# Designing a minibinder for ribosomal protein L25

How does a small helical protein grip a surface that is part grease and part charge? On this face of the 50S ribosomal protein L25 from Clostridium, nonpolar and aromatic side chains share a set of strands with acids and bases, bordered by loops and a helix. A binder has to cover the nonpolar groups without stranding the charged ones away from water.

The target sequence: MKNLDIQKRKGACHHEAKKIRREGKVPGVFYGNNIKSFNFEVGELELNDCISNGGRNAIVNVSMEGENHKAIIKEIQRDPINRRVIHVDLEDIDNKKEVTANIPVKFVGRENLAKSGAVLQREKDTVKVRGAAESLPRSLEVDVSKARRREVIKVANLEVASELTVLDEAQTLLGSIKFEKKLAKGSNEI

The starting binder, 63 residues long: GEEELFEKVLERFREKYPDMPDMENIANILRLKLDLYFSDGEEPSVEAMMRFLEDYAKRVYGQ

Computed backbone of the complex, before any changes:
């Protein structure tokens, strides 16, 4: 579970966002659920670590002044040229009975596919899921170690807890098993 | 400026959604978001901020 230590900013916009970024931090807005919303700043490296793990709608633990809040990354704005995050929106989901999040799909057992001359072609890396905040998983695992030729993995094939609702259509393709026609060719290229 | 945009967006939102619960929170969220944009020297459109508030209200209040 990824943690974000944030610092609440006093008053509205006392600092230029560029100054905050020069100090290695990213400004943002925290949308409170049980507490008032506020502007904050957070370490850029720490934030990037969370974003790389799940992107937009990823679930994070937010720590502020000794208190923890479960939150979702609701929006990420990036500089169009250098692609660095320039600000981020977090939404507090503590004790919410209904939250929609993008949950990463992790395909396990891919190394076994390679041994049989097959590869997984990923089509979609996340699945939109709705449920109580406490019930949302960090990821959904799919074991492809024994997948057969031409097998497709669809949203319908996911094992999801009964208290969760999958919002993506059941026929949505998550990945497919492809055979490399030139597997022997790849072995000869040294 | 920022205050003019804040008042314009909030006024339009109140007119469109007179029965919205917790307009104090809506105004607070709008202020925070505008502060963030203006700290970057950006001025968002009224339409962009309306869409932002409508999306927020839909998630939080089911409106």
């Amino acid at each position: 579970m990824k943690n974000l230590d944030i610092q609440k900013r006093k008053g509205a916009c006392h600092h230029e966002a560029k100054k905050i970024r020069r100090e290695g931090k990213v400004p943002g807005v925290f949308y409170g659920n049980n507490i008032k919303s506020f502007n904050f700043e957070v370490g850029e490296l720490e934030l990037n670590d969370c974003i790389s793990n799940g992107g937009r709608n990823a679930i994070v633990n937010v720590s502020m002044e000794g208190e923890n809040h479960k939150a979702i990354i609701k929006e990420i704005q990036r500089d169009p040229i250098n692609r660095r995050v320039i600000h981020v929106d977090l939404e507090d989901i503590d004790n919410k009975k209904e939250v929609t999040a993008n949950i990463p799909v992790k395909f396990v057992g891919r190394e076994n596919l390679a041994k049989s001359g097959a590869v997984l072609q990923r089509e979609k890396d996340t699945v939109k899921v709705r449920g109580a905040a406490e019930s949302l998983p960090r990821s959904l695992e799919v074991d492809v170690s024994k997948a057969r030729r031409r097998e497709v993995i669809k949203v319908a094939n996911l094992e999801v807890a009964s208290e969760l609702t999958v919002l993506d259509e059941a026929q949505t393709l998550l990945g497919s098993i492809k055979f490399e026609k030139k597997l022997a060719k790849g072995s000869n290229e040294i | 400026g920022e205050e003019e945009l804040f008042e314009k967006v909030l006024e339009r939102f109140r007119e469109k959604y007179p029965d919205m619960p917790d307009m104090e929170n809506i105004a607070n969220i709008l202020r925070l978001k505008l502060d963030l944009y203006f700290s970057d020297g950006e001025e968002p459109s009224v339409e962009a901020m309306m869409r932002f508030l409508e999306d927020y209200a839909k998630r939080v209040y089911g409106q």

Each mutant is built from the best design so far, called the parent, and compared with it. All structures and outcomes here are computed, and none has been checked by experiment.

1. What does L32V+K33A do to the binder's second helix? Leu32 rests against the target's Val29, Ser37 and Phe38, while Lys33 forms a salt bridge with the target's Asp89. The pair is expected to hurt badly, and the mutant has no reliable placement on the target. Alanine cannot make that salt bridge, a plausible cause, but the two swaps are not tested separately.

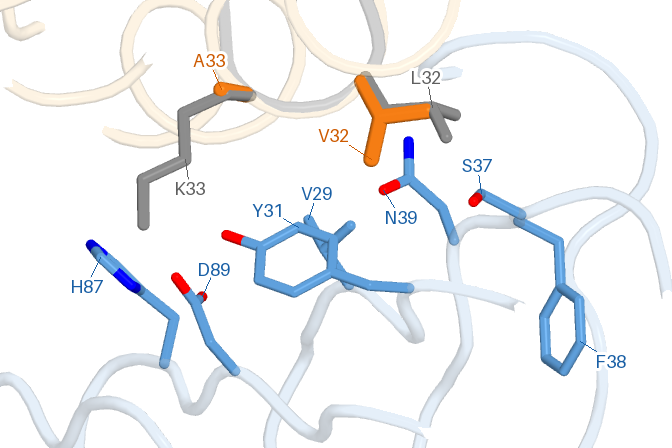
L32V+K33A overlaid on the parent's pose, with old side chains in gray, new ones in orange, and target residues, including Val29, Ser37 and Asp89, in blue. The close-ups each come from a single predicted structure, whose polar contacts are dashed; only those that persist from model to model count as bonds in the text.

2. How does N25Y+S39I+Y56S fare? In the second helix, Asn25 grazes the target's Ser37, and Ser39 brushes its Cys13, His15, Glu16 and Ala17. Tyr56, in the third helix, lies against the target's Tyr31. A large loss is predicted, with no dependable bound structure. Removing the ring at 56 may expose Tyr31, though either bulkier newcomer could also be responsible.

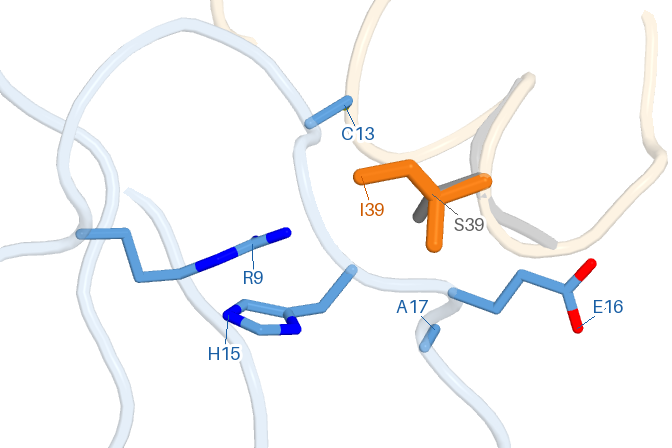
S39I overlaid on the parent's pose, near the target's Cys13, His15, Glu16 and Ala17.

3. What happens with N28E alone? Asn28, in the second helix, makes only glancing contact with the target's Ser37. The swap is expected to hurt severely, leaving the binder's position uncertain. So light an original contact does not explain so large an effect.

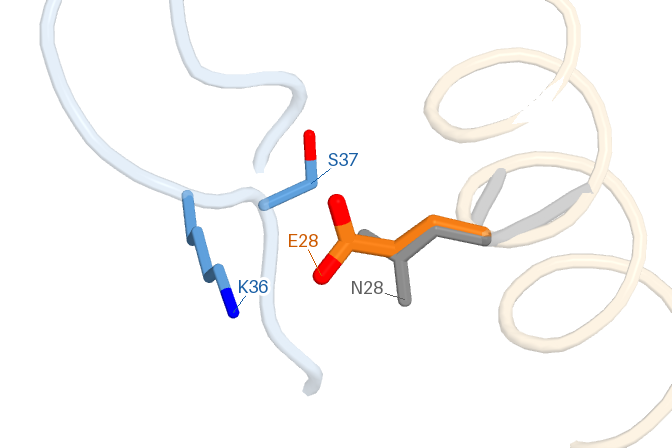
N28E overlaid on the parent's pose, beside the target's Lys36 and Ser37.

4. What comes of I29V+E42Q? The binder's Ile29 leans on the target's Tyr31 from the second helix, and Glu42, in the loop that follows, just reaches the target's Gln77. These swaps are expected to help, and the mutant becomes the parent. The shorter valine keeps the Tyr31 contact, Gln42 skims Gln77 and His87, and the binder's Asp35 now meets the target's Ala12. A snugger fit or the removal of a negative charge could account for the gain, so neither swap earns sole credit.

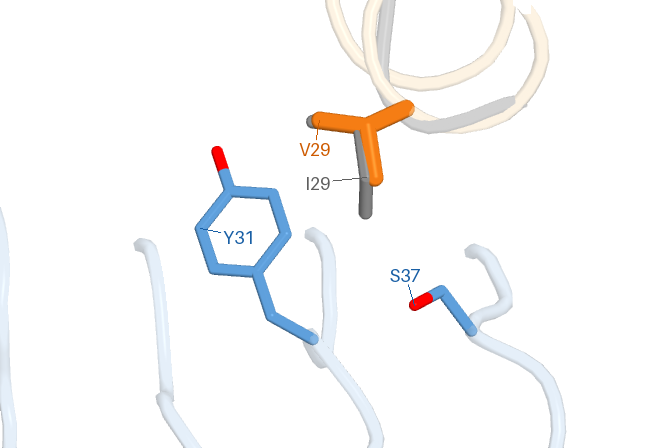
I29V with the target's Tyr31 and Ser37.

5. How does the interface respond to D40E+G41T+F52V? Asp40 ends the second helix, touching the target's Ala17 and pairing with its Arg21. Gly41, in the loop, has no lasting target contact, and Phe52, in the third helix, sits against the target's Tyr31. The set is expected to hurt greatly, and no convincing complex emerges. Glutamate keeps the charge but changes its reach, threonine restricts the backbone, and valine gives up an aromatic ring. Any of these might matter.

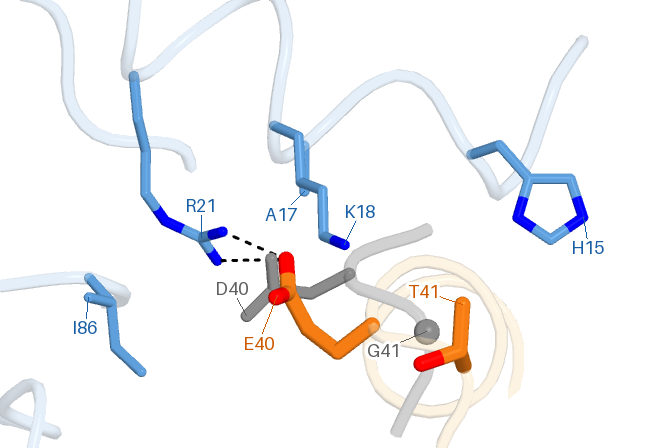
D40E+G41T near the target's Ala17, Lys18 and Arg21.

6. What about L32Q+L36A+G41R? Leu32 covers the target's Val29, Ser37 and Phe38. A helical turn along, Leu36 nestles against the target's Pro27, Gly28, Val29 and His87, while Gly41 stays clear. The predicted damage is heavy, and the binder finds no trustworthy position. Making one leucine polar and truncating the other probably weakens the nonpolar cover over the target's strands, although arginine in the loop may contribute.

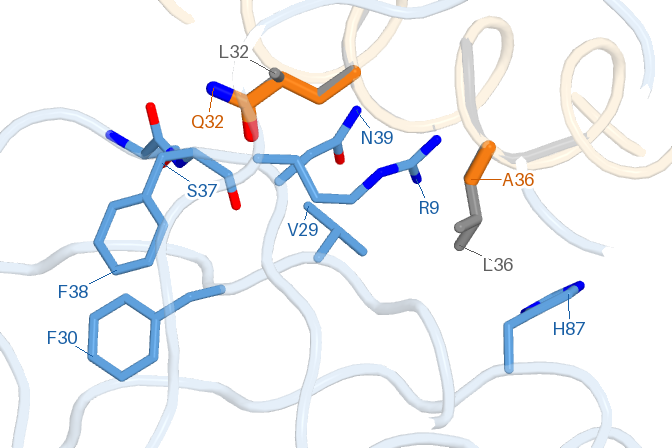
L32Q+L36A overlaid on the parent's pose, with the target's Val29, Ser37, Phe38 and His87.

7. Where does N28R+L36Y lead? Asn28 lightly brushes the target's Lys36 and Ser37, and Leu36 occupies the patch formed by the target's Pro27, Gly28, Val29 and His87. This combination is expected to hurt a great deal, with the binding geometry left unresolved. Tyrosine may be too large for the leucine's place, and arginine would bring positive charge near Lys36.

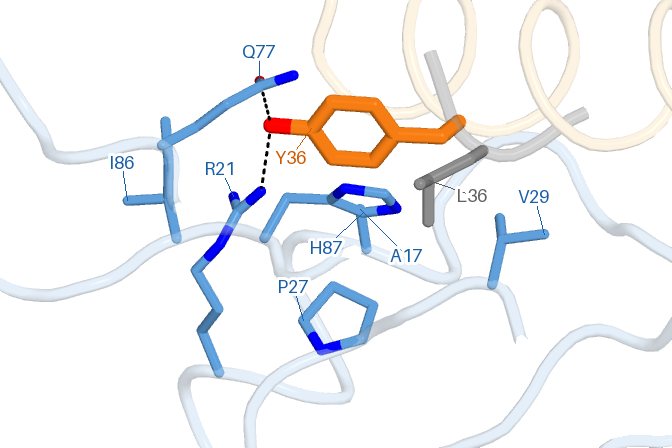
L36Y among the target's Pro27, Val29, Gln77 and His87.

8. What is the effect of L36W+F38M+R59E? Leu36 holds that same patch, and the binder's Phe38 grazes the target's His14. Arg59, in the third helix, bridges to the target's Glu91 while lying against its like-charged Lys74. The mutant is expected to be much worse and cannot be placed with confidence. Alanine, tyrosine and tryptophan at 36 have now all appeared in poor mutants, which suggests a size preference, though each comes with other swaps.

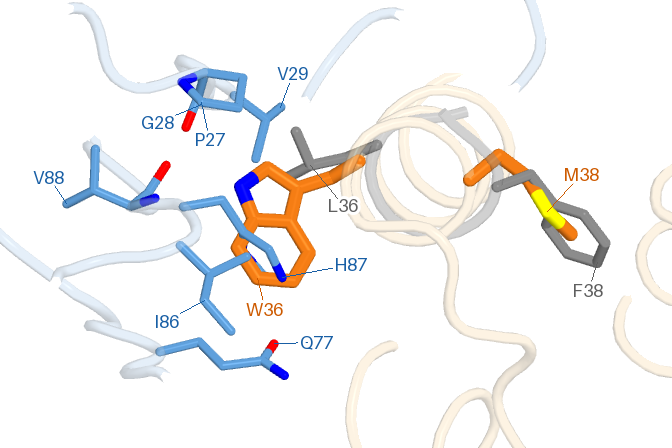
L36W+F38M overlaid on the parent's pose, near the target's Pro27, Gly28, Val29 and His87.

9. How does Y37S play out? Tyr37, in the second helix, rests against the target's His87. This single swap is expected to hurt sharply, and no credible docked arrangement remains. Serine is probably too small to replace the ring's contact with histidine, or any support it gives the binder's own fold.

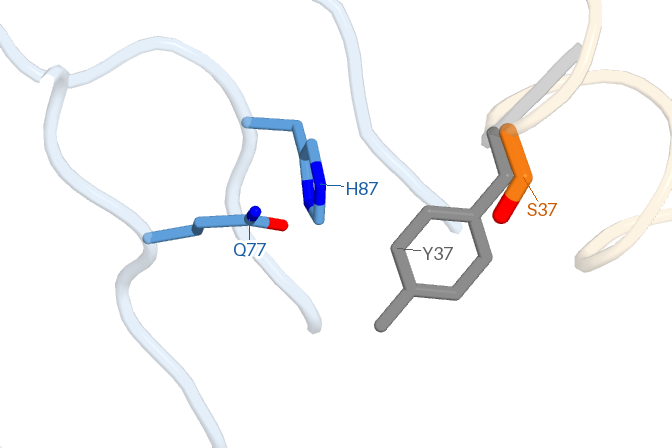
Y37S beside the target's Gln77 and His87.

10. What does S39R bring? The binder's Ser39 skirts the target's Arg9 and its stretch from Cys13 to Ala17. The swap is expected to hurt substantially. In the modelled complex, Arg39 presses against the target's Cys13 and His14, and the binder's Leu32 picks up the target's Asn39. But the new positive charge sits close to Arg9, and repulsion or crowding may outweigh the added contact.

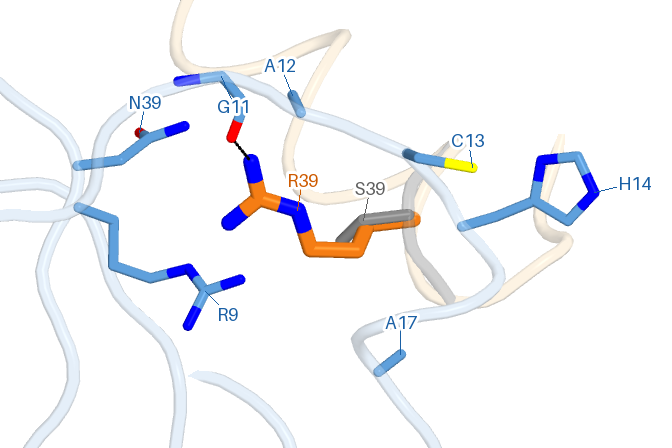
S39R with the target's Arg9, Cys13, His14 and Ala17.

11. And V60N? Val60, late in the third helix, has no steady contact with the target. The swap is expected to help, so it carries into the next parent. Asn60 hydrogen bonds to the target's Glu91 and Lys96. An amide can both donate and accept hydrogen bonds, which likely suits a spot where an acid and a base are neighbors.

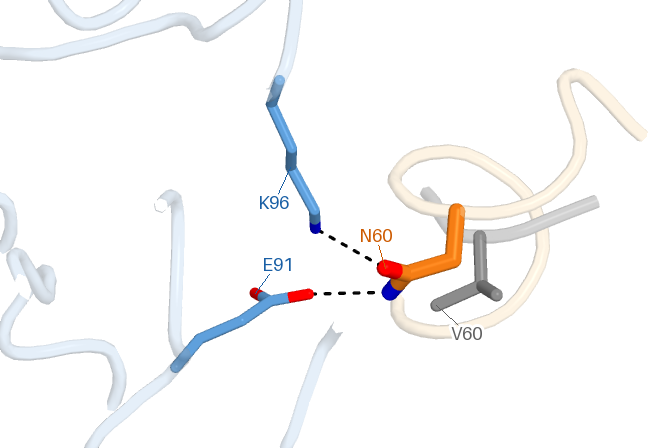
V60N with the target's Glu91 and Lys96.

12. What follows from L32E+F52L+N60Y? Leu32 lies over the target's Val29, Ser37 and Phe38, Phe52 meets its Tyr31, and Asn60 bonds to its Glu91 and Lys96. Together the swaps are expected to hurt considerably, and the model settles on no reliable complex. Burying a carboxylate against valine is likely costly, but the lost ring at 52 and lost amide at 60 are also suspects.

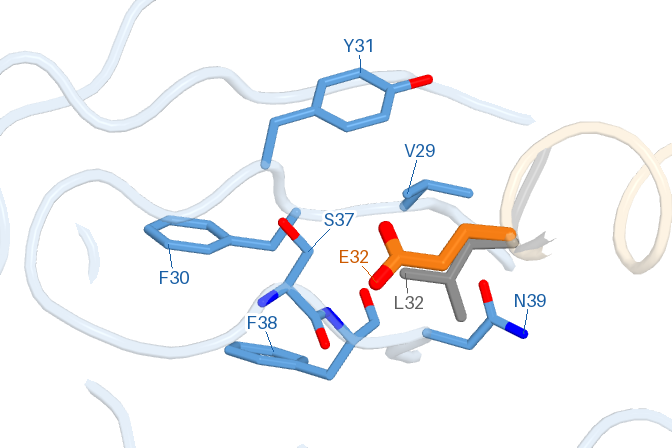
L32E overlaid on the parent's pose, facing the target's Val29, Ser37 and Phe38.

13. How about V29L+F52Y+R59E? The binder's Val29 and Phe52 both touch the target's Tyr31, and Arg59 sits between the target's Lys74 and its salt-bridge partner Glu91. The prediction is a steep decline. Leu29 reaches Tyr31 and Ser37, while Tyr52 trades its Tyr31 contact for a hydrogen bond to the target's Asp89. Glu59 pairs with Lys74 and makes a backbone hydrogen bond with the target's Lys96, but now faces Glu91's like charge. Elsewhere, the binder gains contacts with the target's Cys13, Ser37 and Asn39, while its Asp40 loses Ala17. These gains may not repay thinner cover on Tyr31, and reversing the charge at 59 appears only to relocate the repulsion.

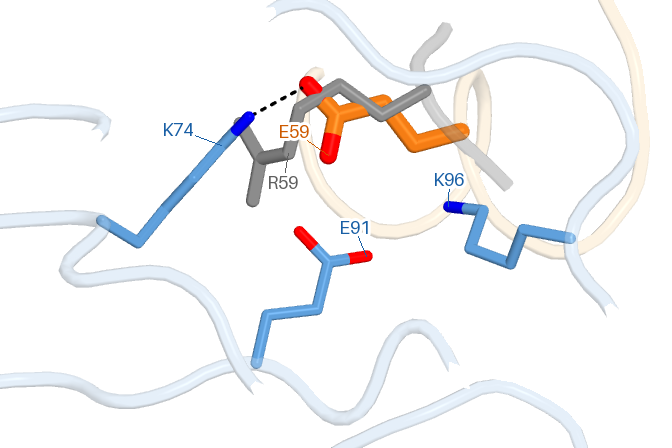
R59E with the target's Lys74, Glu91 and Lys96.

14. What difference does D55E make? Asp55, in the third helix, has no persistent target contact. The swap is expected to change little, and the parent stays. Glu55 makes no lasting contact either, as one might expect from a similar acid away from the interface.

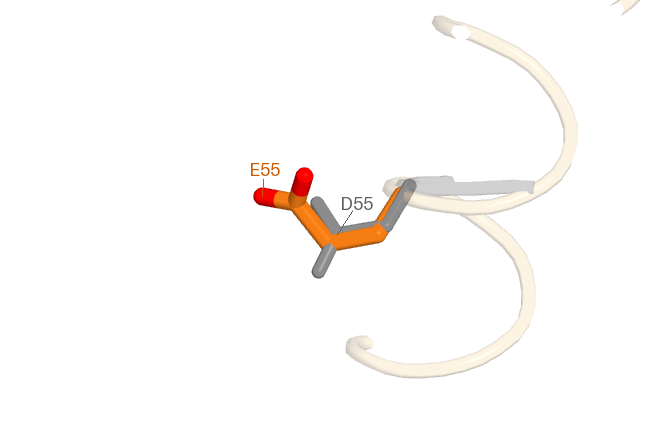
D55E, with no target residue near enough to draw.

15. What does E15K+N28E+L32V do? The binder's Glu15, in the first helix, is off the interface. Asn28 brushes the target's Lys36 and Ser37, and Leu32 contacts its Val29, Ser37 and Phe38. The trio is expected to help, and all three swaps are kept. Lys15 remains clear of the target, while Glu28 settles against Lys36 and Ser37 and hydrogen bonds to Ser37's backbone. Val32 retains the target's Val29 and Ser37, gives up Phe38, and gains a backbone hydrogen bond with its Asn39. The binder's Asp40 also bonds to the target's His87, and Tyr56 to the backbone of its Gly32. A smaller residue at 32 may let the helix sit closer, but no swap is isolated here. N28E hurt alone in an earlier parent, so its value seems to depend on context. L32V previously came with K33A, whereas this mutant keeps Lys33.

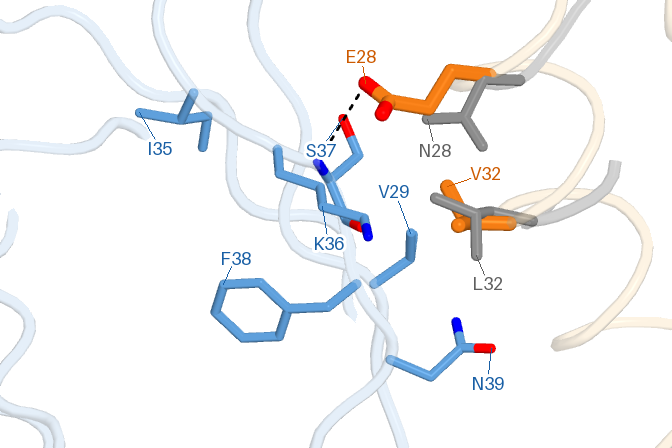
N28E+L32V with the target's Val29, Lys36, Ser37, Phe38 and Asn39.

The best design overall is this mutant, carrying E15K+N28E+I29V+L32V+E42Q+V60N. It is predicted to be far better than the start, with a confidently modelled interface.

Its sequence: GEEELFEKVLERFRKKYPDMPDMENIAEVLRVKLDLYFSDGQEPSVEAMMRFLEDYAKRNYGQ

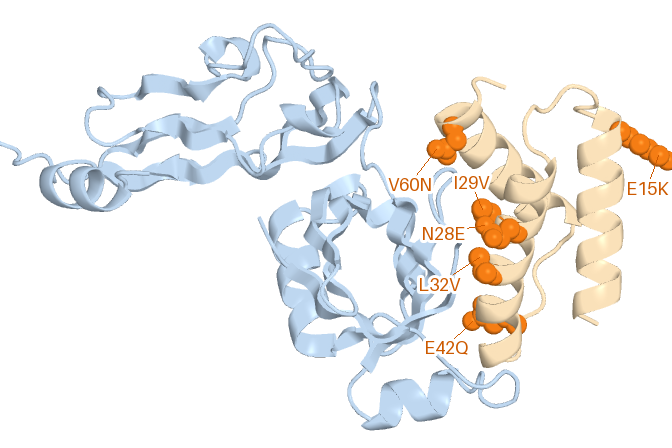
The whole final complex, with the target in pale blue, the binder in pale orange, and side chains that differ from the start as orange spheres.

What does this target want? The predictions favor a nonpolar center, with binder Leu36 and Val32 over the target's Val29, and binder Val29, Phe52 and Tyr56 around its Tyr31. They also favor keeping the ring of binder Tyr37, which meets the target's His87 in an earlier parent.

Around that center, they favor matched polar partners. Binder Lys33 pairs with the target's Glu75 and Asp89, Asp40 with its Arg21, and Arg59 with its Glu91. Binder Asn60 offers an amide to the target's Glu91 and Lys96, Gln42 bonds to its Gln77, and Glu28, in this setting, bonds to the backbone of its Ser37. A small serine at binder position 39 accompanies a hydrogen bond between its backbone and that of the target's Ala17.

The clearest things to avoid are serine at binder position 37 and arginine at 39, each expected to hurt on its own. Polar residues at 32, resizing 36, replacing Phe52 or Tyr56, and removing the positive charge at 33 or 59 also look unfavorable, though that evidence comes only from combined swaps.